The target is a UPF0033 domain-containing protein from Gammaproteobacteria.

Target sequence: MDDEMVETARVIDALGLVCPEPVMMLHAEIRKTPAGGLVRLLATDPSAQRDVASFCRFLNHELLETHEGDDRFEFVIRKAMA

Starting antibody Fv, numbered sequentially along each chain: VH: EVQLQESGPSLVKPSQTLSLTCSVTGDSITSSFLSWIRKFPGNKLEYMGYIFFTGSTYYHPSLKSRISITRDTSKNQYYLQLNSVTTEDTATYYCAREFLEYWGQGTSVTVSS VL: DIVLTQSPATLSVTPGDSVSLSCRASQSVGSDLHWYQQKSHESPRLLIKYASELESGIPSRFSGSGSGTDFTLSINSVETEDFGMYFCQQDYNNNWTFGGGTKLEIK

Structure prediction before any mutation:
Amino acid sequence: MDDEMVETARVIDALGLVCPEPVMMLHAEIRKTPAGGLVRLLATDPSAQRDVASFCRFLNHELLETHEGDDRFEFVIRKAMA
Amino acid sequence: EVQLQESGPSLVKPSQTLSLTCSVTGDSITSSFLSWIRKFPGNKLEYMGYIFFTGSTYYHPSLKSRISITRDTSKNQYYLQLNSVTTEDTATYYCAREFLEYWGQGTSVTVSS
Amino acid sequence: DIVLTQSPATLSVTPGDSVSLSCRASQSVGSDLHWYQQKSHESPRLLIKYASELESGIPSRFSGSGSGTDFTLSINSVETEDFGMYFCQQDYNNNWTFGGGTKLEIK
């Protein structure tokens, strides 16, 4: 993973939102992202881990990173090439 | 080509439950989400809510106590249920796929005694 | 809710005129503002997405501009088939809303 690409990726702030709002925001942002592009999602709802994994599986996006911090989760997703 | 068609009763009495079906042809619903929208007399559009392809739902706060959106993937159908209707729920109801790119034809529902 | 205020409520024109329709948001929606046309007894049809991107199959006489809170739909040389209602819609957050609409009618 190119750390510079991750740091410049669009960040989706879904802190405080509950299922399915964080994953819907992810879906909306992915729609605006070029194929192969990266998106970062910040969430506090623990359900986001399950929802993001399901989202990536169903739409063939890559879930590259999942980080569980003290007060939040961060996900890095790559949009499918095709 | 993806097509959506709403169906259900055109007349419902106050305090009853309004139940509508959105039938989808031309694609499977397993990997998409679907919204319900209604248009009141006077051309005001109101977004009601959606069901995501994971099965999770979002409802507009003003409707949250009375609305249910469900689906049956084996029938390729979505459903709207609105409880305890009043005359203020008289509207044309639409289903629309994804980010509202594809809309059904709409079904007119009158709530009247 | 983010309130979308459309003006004018009614716009009366002769075919061949060029017009602009306004949509103003109560807070910034970035470019997450979309335009729909609805003719009598039809469902809404997406015209412009993301403020300025013309939807496939929509005539090039339609264009959109703006960002943040102020958006414009322009129709260059209105045709008879263009009369009807026009709505803006925002999907900036999960609480999507529509504007009140502008009726484009023949003068």
């Amino acid at each position: 993973m190119d750390d510079e690409m991750v740091e410049t990726a669009r960040v989706i702030d879904a802190l405080g939102l509950v299922c399915p709002e964080p994953v819907m925001m992810l879906h909306a942002e992915i729609r605006k992202t070029p194929a192969g592009g990266l998106v970062r999602l910040l969430a506090t709802d623990p359900s986001a881990q399950r929802d993001v994994a399901s989202f990536c599986r169903f739409l063939n996006h890559e879930l590259l990173e999942t980080h569980e911090g003290d007060d939040r989760f961060e996900f890095v997703i790559r949009k499918a090439m095709a | 080509e993806v097509q959506l068609q709403e169906s259900g009763p055109s007349l419902v009495k106050p305090s009853q439950t309004l139940s509508l079906t959105c039938s989808v042809t031309g694609d499977s619903i397993t990997s998409s989400f679907l919204s319900w929208i209604r248009k009141f007399p006077g051309n005001k559009l109101e977004y009601m809510g959606y069901i995501f392809f994971t099965g999770s739902t979002y409802y507009h706060p003003s409707l949250k106590s009375r609305i249910s959106i469900t689906r049956d993937t084996s029938k390729n159908q979505y459903y709207l249920q609105l409880n305890s209707v009043t005359t203020e729920d008289t509207a044309t109801y639409y289903c629309a796929r994804e980010f509202l790119e594809y809309w059904g034809q709409g079904t007119s529902v009158t709530v009247s005694s | 809710d983010i309130v979308l205020t459309q003006s004018p409520a009614t716009l009366s024109v002769t075919p061949g005129d060029s017009v602009s329709l306004s949509c103003r948001a109560s807070q910034s929606v970035g470019s997450d503002l979309h335009w729909y046309q609805q003719k009598s007894h039809e469902s809404p049809r997406l015209l412009i997405k993301y403020a300025s991107e013309l939807e496939s199959g929509i005539p090039s006489r339609f264009s959109g501009s703006g960002s943040g809170t102020d958006f414009t739909l322009s129709i260059n040389s209105v045709e008879t088939e263009d009369f009807g209602m026009y709505f803006c819609q925002q999907d900036y957050n999960n609480n999507w809303t529509f504007g009140g609409g502008t009726k484009l009618e023949i003068k």

All structures and mutational effects described here come from computation, and none has been measured experimentally.

## VH T54P

The first mutant, VH T54P, is predicted to weaken binding relative to the starting design. Thr54, in CDR-H2, makes no persistent contact with the target, and the proline mutant cannot be placed reliably, so contacts do not explain the loss. Proline restricts the backbone and removes an amide hydrogen, which may disturb a loop whose other residues do touch the target. The starting design remains the incumbent.

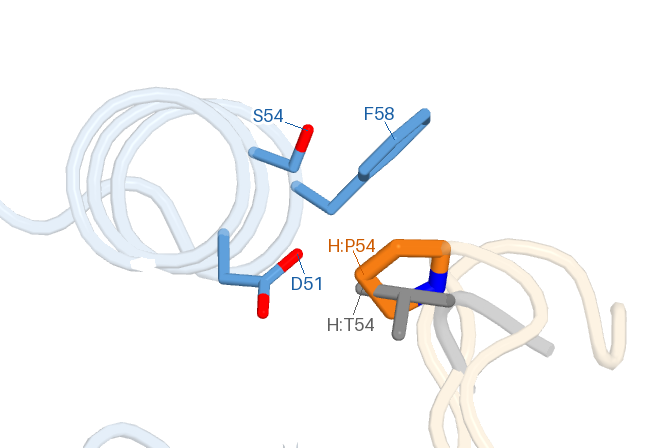
VH T54P near target Asp51, Ser54 and Phe58, with the old side chain in gray, the new one in orange and target residues in blue. Each close-up shows one of several predicted models, with close polar atoms joined by dashes; only those that persist from model to model count as bonds in the text.

## VH F53Y+S56P

The double mutant VH F53Y+S56P is predicted to be neutral. In CDR-H2, Tyr53 keeps the contacts of Phe53 with target Phe55 and Phe58 and also reaches Leu59. VH Pro56 lies against target Pro20, as the serine did, and adds the neighboring Cys19. The extra contacts bring no net benefit, although opposing effects of the two mutations could be canceling. Neither is retained.

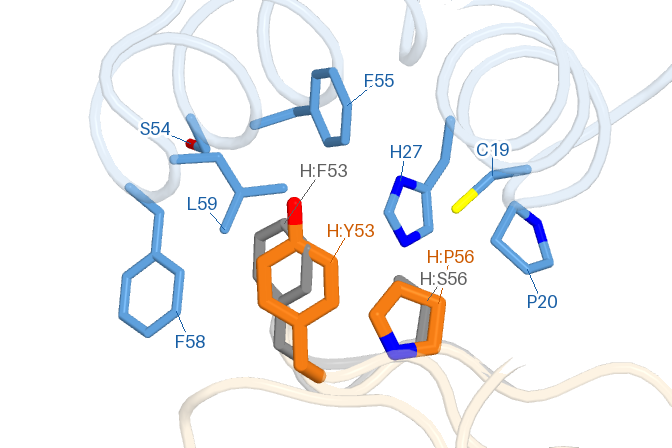
VH F53Y+S56P with target Cys19, Pro20, His27, Ser54, Phe55, Phe58 and Leu59.

## VH F99I+E101S

With VH F99I+E101S, both in CDR-H3, the antibody is far less likely to bind, by the model. In the incumbent, VH Phe99 lies along a target helix, touching Met24, His27, Ala28 and Arg31, while VH Glu101 forms a salt bridge with that arginine. The mutant yields no dependable complex. It gives up a broad aromatic surface and a complementary charge together, so the loss cannot be assigned to either. The pair is rejected.

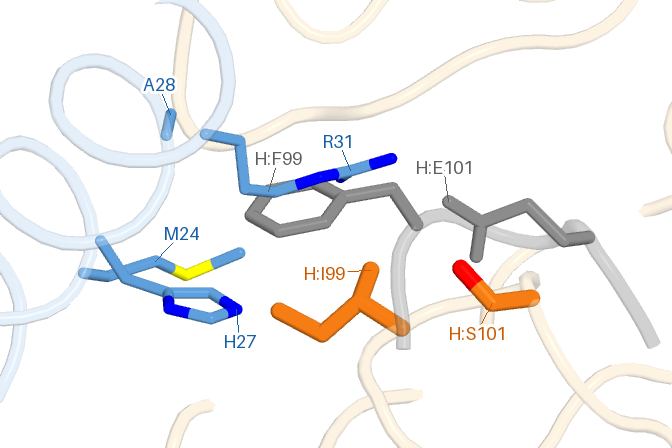
VH F99I+E101S beside target Met24, His27, Ala28 and Arg31.

## VH F52Q

VH F52Q is expected to hurt. Phe52 of CDR-H2 rests against the nonpolar side chains of target Val23 and Met24, whereas glutamine trades these contacts for a hydrogen bond to target His27. Elsewhere, VH Phe53 gains contact with His27 and VL Asp91 forms a salt bridge with target Arg31, but VH Tyr58 leaves target Glu21 and VH Glu98 loses its hydrogen bond to His27. The new polar interactions apparently cannot repay the lost packing, and Phe52 stays.

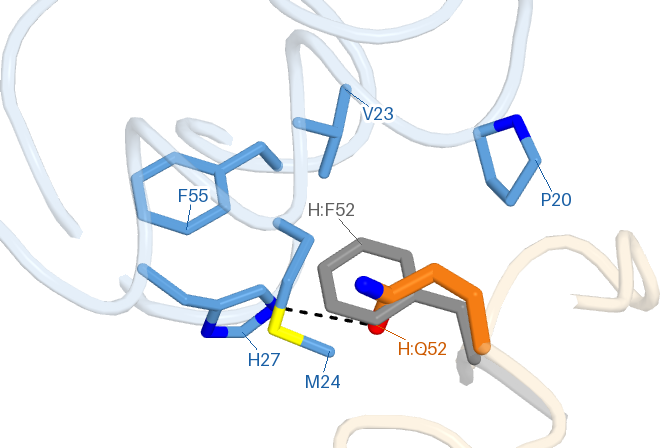
VH F52Q with target Pro20, Val23, Met24, His27 and Phe55.

## VH F33I

The mutation VH F33I, in CDR-H1, is predicted to strengthen binding. Isoleucine touches the same target residues as phenylalanine, Met24 and His27. The notable gain is in the other chain, where VL Trp96 now meets target Met24. A plausible reading is that the smaller, branched side chain lets the two domains fit more closely around the methionine. This mutant becomes the incumbent.

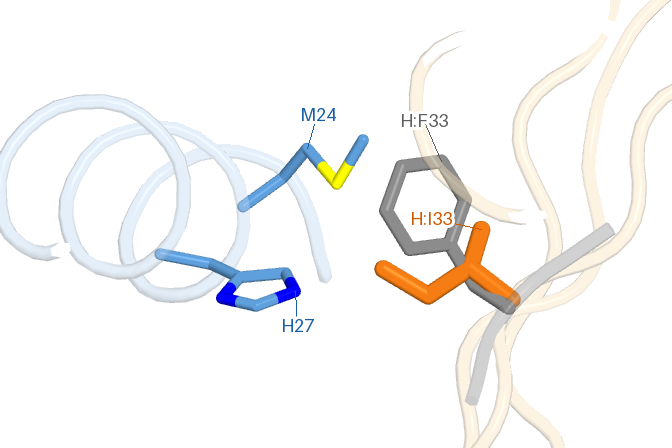
VH F33I beside target Met24 and His27.

## VH F53Y

Made alone on the new incumbent, VH F53Y is predicted to be deleterious. In this background, VH Phe53 touches target Phe55, Phe58 and Leu59, while tyrosine keeps only the phenylalanines. Its hydroxyl may be poorly accommodated on this hydrophobic patch, where it finds no hydrogen-bonding partner. The earlier neutral mutant also had VH Pro56 and Phe33, so the effect of tyrosine may depend on its surroundings. The mutation is discarded.

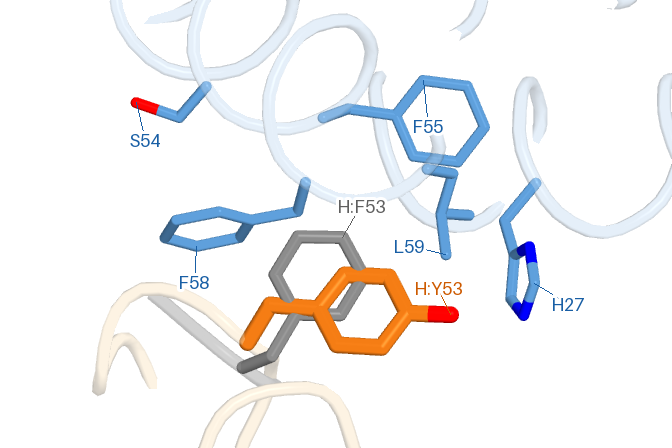
VH F53Y with target His27, Ser54, Phe55, Phe58 and Leu59.

## VH I33L

The model makes VH I33L less likely to bind than the incumbent. Leucine still touches target Met24 and His27, but nearby contacts change: VH Phe52 exchanges target Pro20 for Phe55, and VH Tyr58 loses target Glu21. Leucine and isoleucine are isomers that branch at different carbons, so shape, more than size or hydrophobicity, probably matters here. Ile33 is kept.

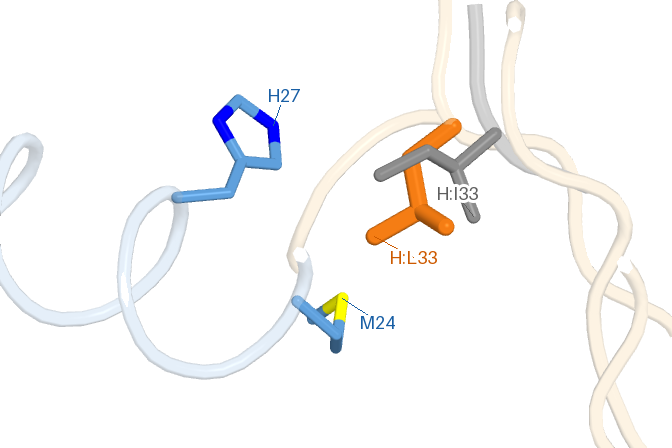
VH I33L beside target Met24 and His27.

## VL N94Y

In CDR-L3, VL N94Y is predicted to weaken binding. Asn94 touches target Glu21, and the larger tyrosine extends this contact to Leu17 and Met25. At the same time, VH Tyr50 loses target Pro20 and VH Phe99 loses target Met24. The bulky ring may gain its peripheral contacts by displacing the target from more valuable central ones. The incumbent is unchanged.

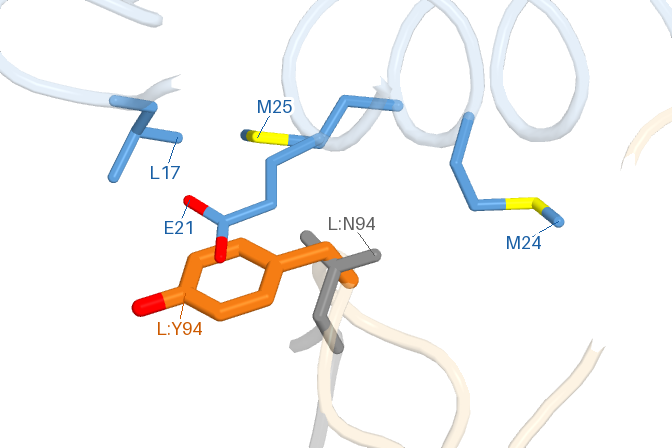
VL N94Y with target Leu17, Glu21, Met24 and Met25.

## VL Y50S

Replacing a CDR-L2 tyrosine through VL Y50S is expected to hurt. The ring of VL Tyr50 lies against target Lys32, whereas serine has no lasting contact with the target. An aromatic face suits the long hydrocarbon stem of lysine, and serine is probably too short to substitute. The tyrosine is retained.

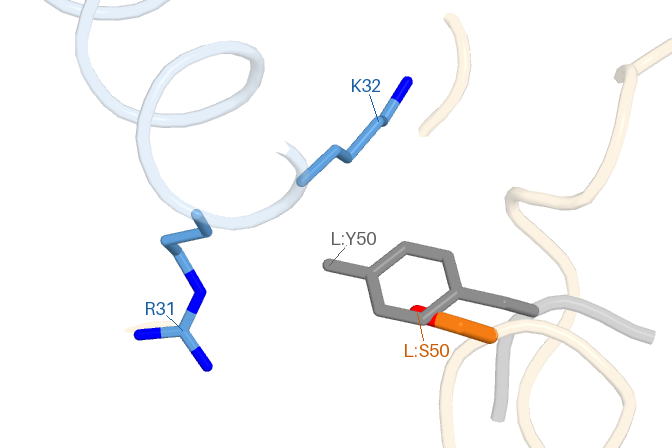
VL Y50S near target Arg31 and Lys32.

## VH F53L

For VH F53L, the predicted effect is neutral. Leucine keeps target Phe58 and Leu59 but gives up Phe55. VH Phe52 picks up that contact while losing target Pro20, and VH Thr54 now touches target Phe58. Position 53 therefore seems not to need an aromatic ring, since an aliphatic side chain serves about as well with some help from its neighbors. With no gain, the incumbent stands.

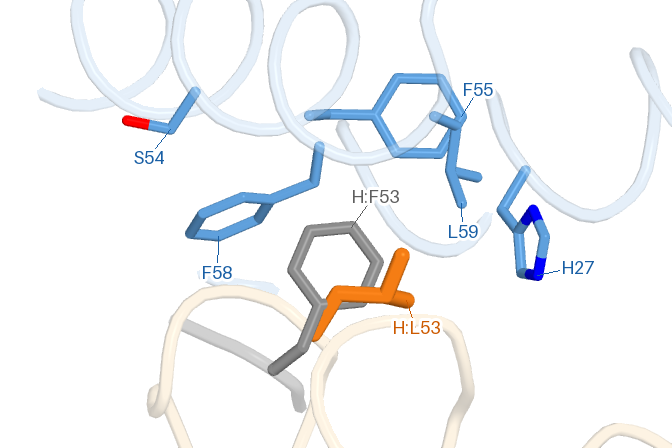
VH F53L with target His27, Ser54, Phe55, Phe58 and Leu59.

## VH Y50N + VL D32W

Combining VH Y50N + VL D32W is predicted to be strongly deleterious. In the incumbent, VH Tyr50 of CDR-H2 covers target Pro20 and Met24, and VL Asp32 of CDR-L1 forms a salt bridge with target Lys32. No trustworthy arrangement emerges for the mutant. Asparagine offers much less nonpolar surface, while tryptophan replaces a charge with bulk, and either could be responsible. Both mutations are dropped.

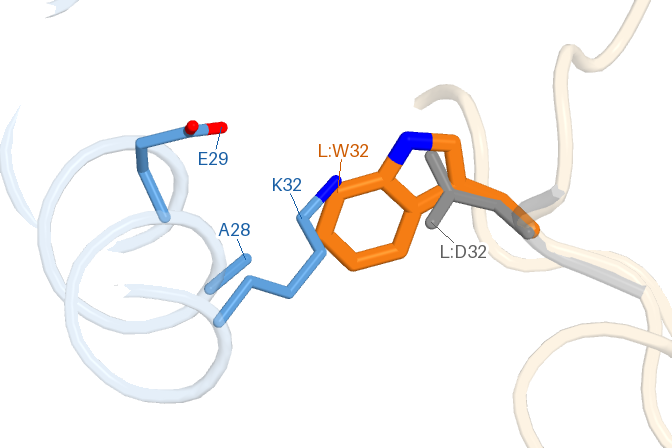
VL D32W near target Ala28, Glu29 and Lys32, with the mutant superimposed on the incumbent's pose.

## VH E98H

VH E98H leaves the antibody less likely to bind, by the model. Glu98, in CDR-H3, forms a hydrogen bond with target His27, and the replacement histidine makes no stable contact. VL Tyr50 gains a hydrogen bond to target Arg31, but this does not compensate. A flexible carboxylate is probably a better partner for the target's imidazole than another imidazole is. Glu98 stays.

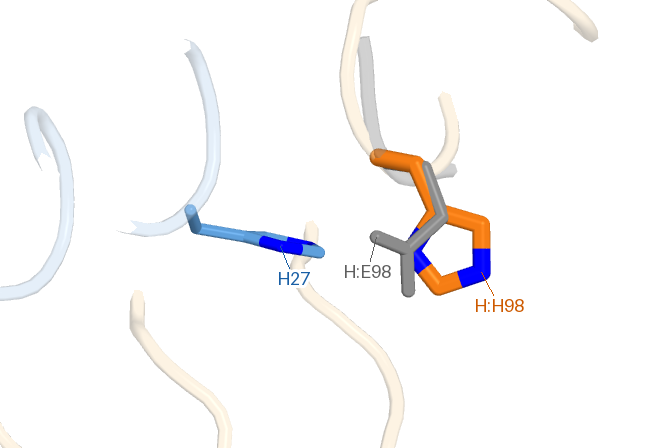
VH E98H near target His27.

## VH F52W + VL D32E

The mutant VH F52W + VL D32E is predicted to weaken binding greatly. VH Phe52 in the incumbent fits among target Pro20, Val23, Met24 and His27, and VL Asp32 pairs with target Lys32. Although the mutations preserve aromaticity and charge, respectively, the model finds no convincing way to seat the antibody. Tryptophan may be too large, or glutamate too long for the salt bridge, and this mutant cannot distinguish the two. Neither is carried forward.

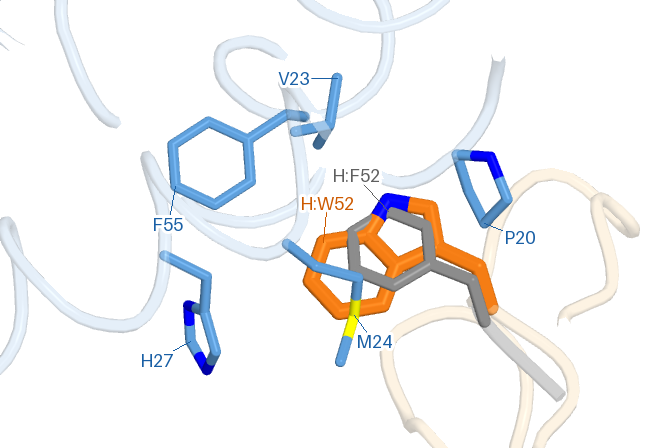
VH F52W with target Pro20, Val23, Met24, His27 and Phe55.

## VH F53Y + VL W96I

Together, VH F53Y + VL W96I are expected to hurt severely. VH Tyr53 again lacks the contact with target Leu59, and VL Ile96, in CDR-L3, fails to reach target Met24 as tryptophan did. New contacts of VH Ser31 with target Phe58 and of VL Asn94 with Met24 do not rescue the mutant. F53Y alone carried a smaller predicted penalty in the same incumbent, which suggests that removing the indole adds a cost of its own. The pair is set aside.

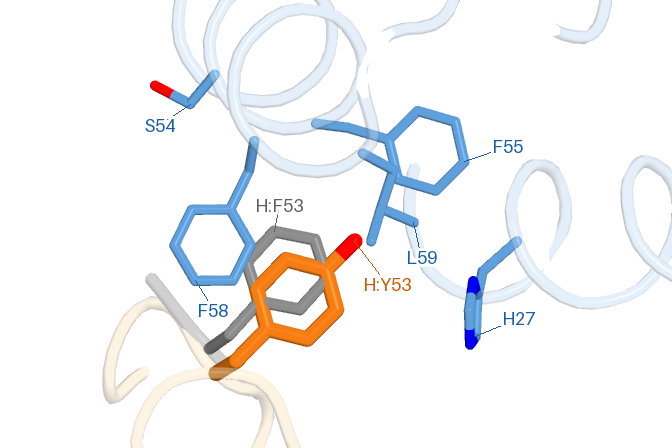
VH F53Y with target His27, Ser54, Phe55, Phe58 and Leu59.

## VH F99A

By the model, VH F99A is much less likely to bind. Alanine leaves only a methyl group where the CDR-H3 ring spanned target Met24, His27, Ala28 and Arg31, and the position of the mutant on the target becomes uncertain. Because VH Glu101 is intact, this mutant isolates the importance of Phe99, which probably anchors the antibody to the helix. That also fits the earlier result with F99I+E101S. The phenylalanine remains.

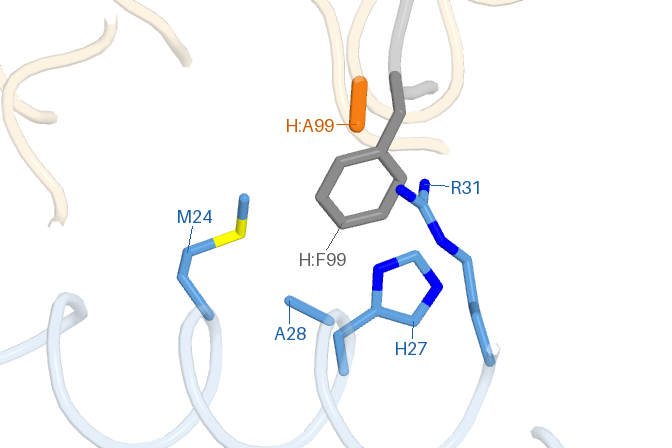
VH F99A beside target Met24, His27, Ala28 and Arg31.

## VH F52Y

VH F52Y is predicted to be beneficial. Tyrosine preserves the ring's contacts with target Pro20, Val23, Met24 and His27 and adds a hydrogen bond to His27. Glutamine at this position also bonded to the histidine, but sacrificed the packing, and tyrosine probably gains by providing both. The same added hydroxyl found no partner at VH position 53. This mutant, carrying VH F33I+F52Y, is the new incumbent.

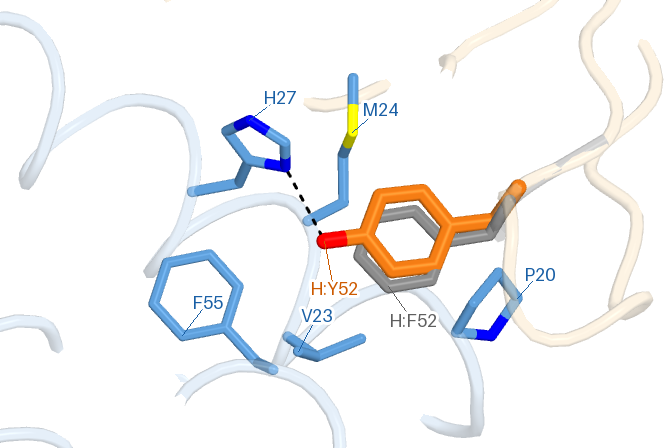
VH F52Y with target Pro20, Val23, Met24, His27 and Phe55.

## VH S31T+F53M

The combination VH S31T+F53M is expected to help. In CDR-H1, Thr31 touches target Phe58, as Ser31 does in the incumbent, but has an extra methyl group to offer. VH Met53 keeps target Phe58 and Leu59 and relinquishes Phe55. A flexible methionine and a slightly larger threonine may fit around Phe58 more snugly, though no new contact explains the gain and neither mutation is tested alone. Both are adopted.

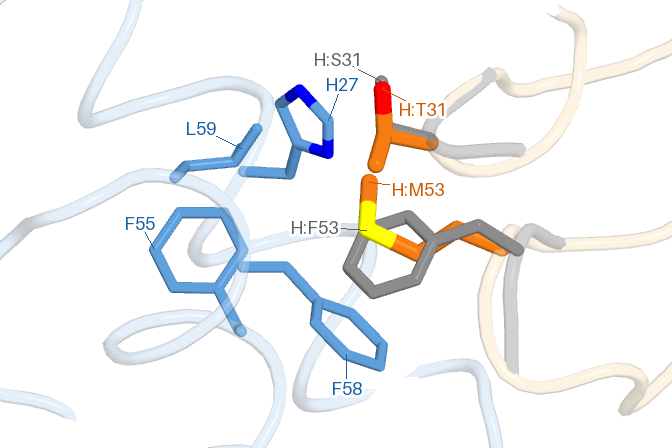
VH S31T+F53M with target His27, Phe55, Phe58 and Leu59.

## The resulting design

The best design overall carries VH S31T+F33I+F52Y+F53M and an unchanged VL. Its interface is modeled with confidence, and it is predicted to be far more likely to bind than the starting antibody.

Final sequence: VH: EVQLQESGPSLVKPSQTLSLTCSVTGDSITTSILSWIRKFPGNKLEYMGYIYMTGSTYYHPSLKSRISITRDTSKNQYYLQLNSVTTEDTATYYCAREFLEYWGQGTSVTVSS VL: DIVLTQSPATLSVTPGDSVSLSCRASQSVGSDLHWYQQKSHESPRLLIKYASELESGIPSRFSGSGSGTDFTLSINSVETEDFGMYFCQQDYNNNWTFGGGTKLEIK

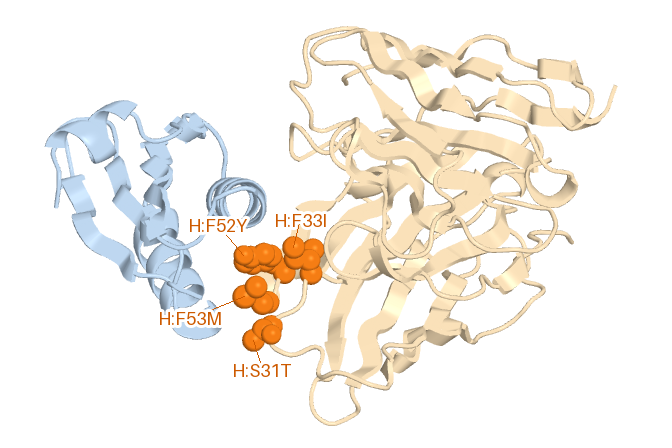
The complete final complex, with the target in pale blue, the antibody in pale orange and side chains that differ from the start as orange spheres.

## What the target asks of a binder

The predictions favor a closely fitted nonpolar surface around target Met24 and His27. VH Phe99 supplies a broad ring, VH Ile33 a compact β-branched side chain, and VH Tyr52 a ring that also hydrogen-bonds to His27. VH Tyr50 and VL Trp96 complete the enclosure of Met24. An acidic VH Glu98 is preferred to histidine, although its hydrogen bond is not evident in the final complex.

At target Phe58 and Leu59, the predictions favor a hydrophobic side chain at VH position 53, with methionine accompanied by VH Thr31 the best combination tried. Near target Arg31 and Lys32, the best design keeps salt bridges from VH Glu101 and VL Asp32, neither tested in isolation, and the aromatic face of VL Tyr50.

The changes to avoid, by the model, are shrinking VH Phe99, VL Tyr50 or VL Trp96, trading the ring at VH 52 for a polar chain, and introducing leucine at VH 33, tyrosine alone at VH 53, proline at VH 54 or a bulky ring at VL 94. Added contacts appear worthwhile only when they preserve the packing at the center of the interface.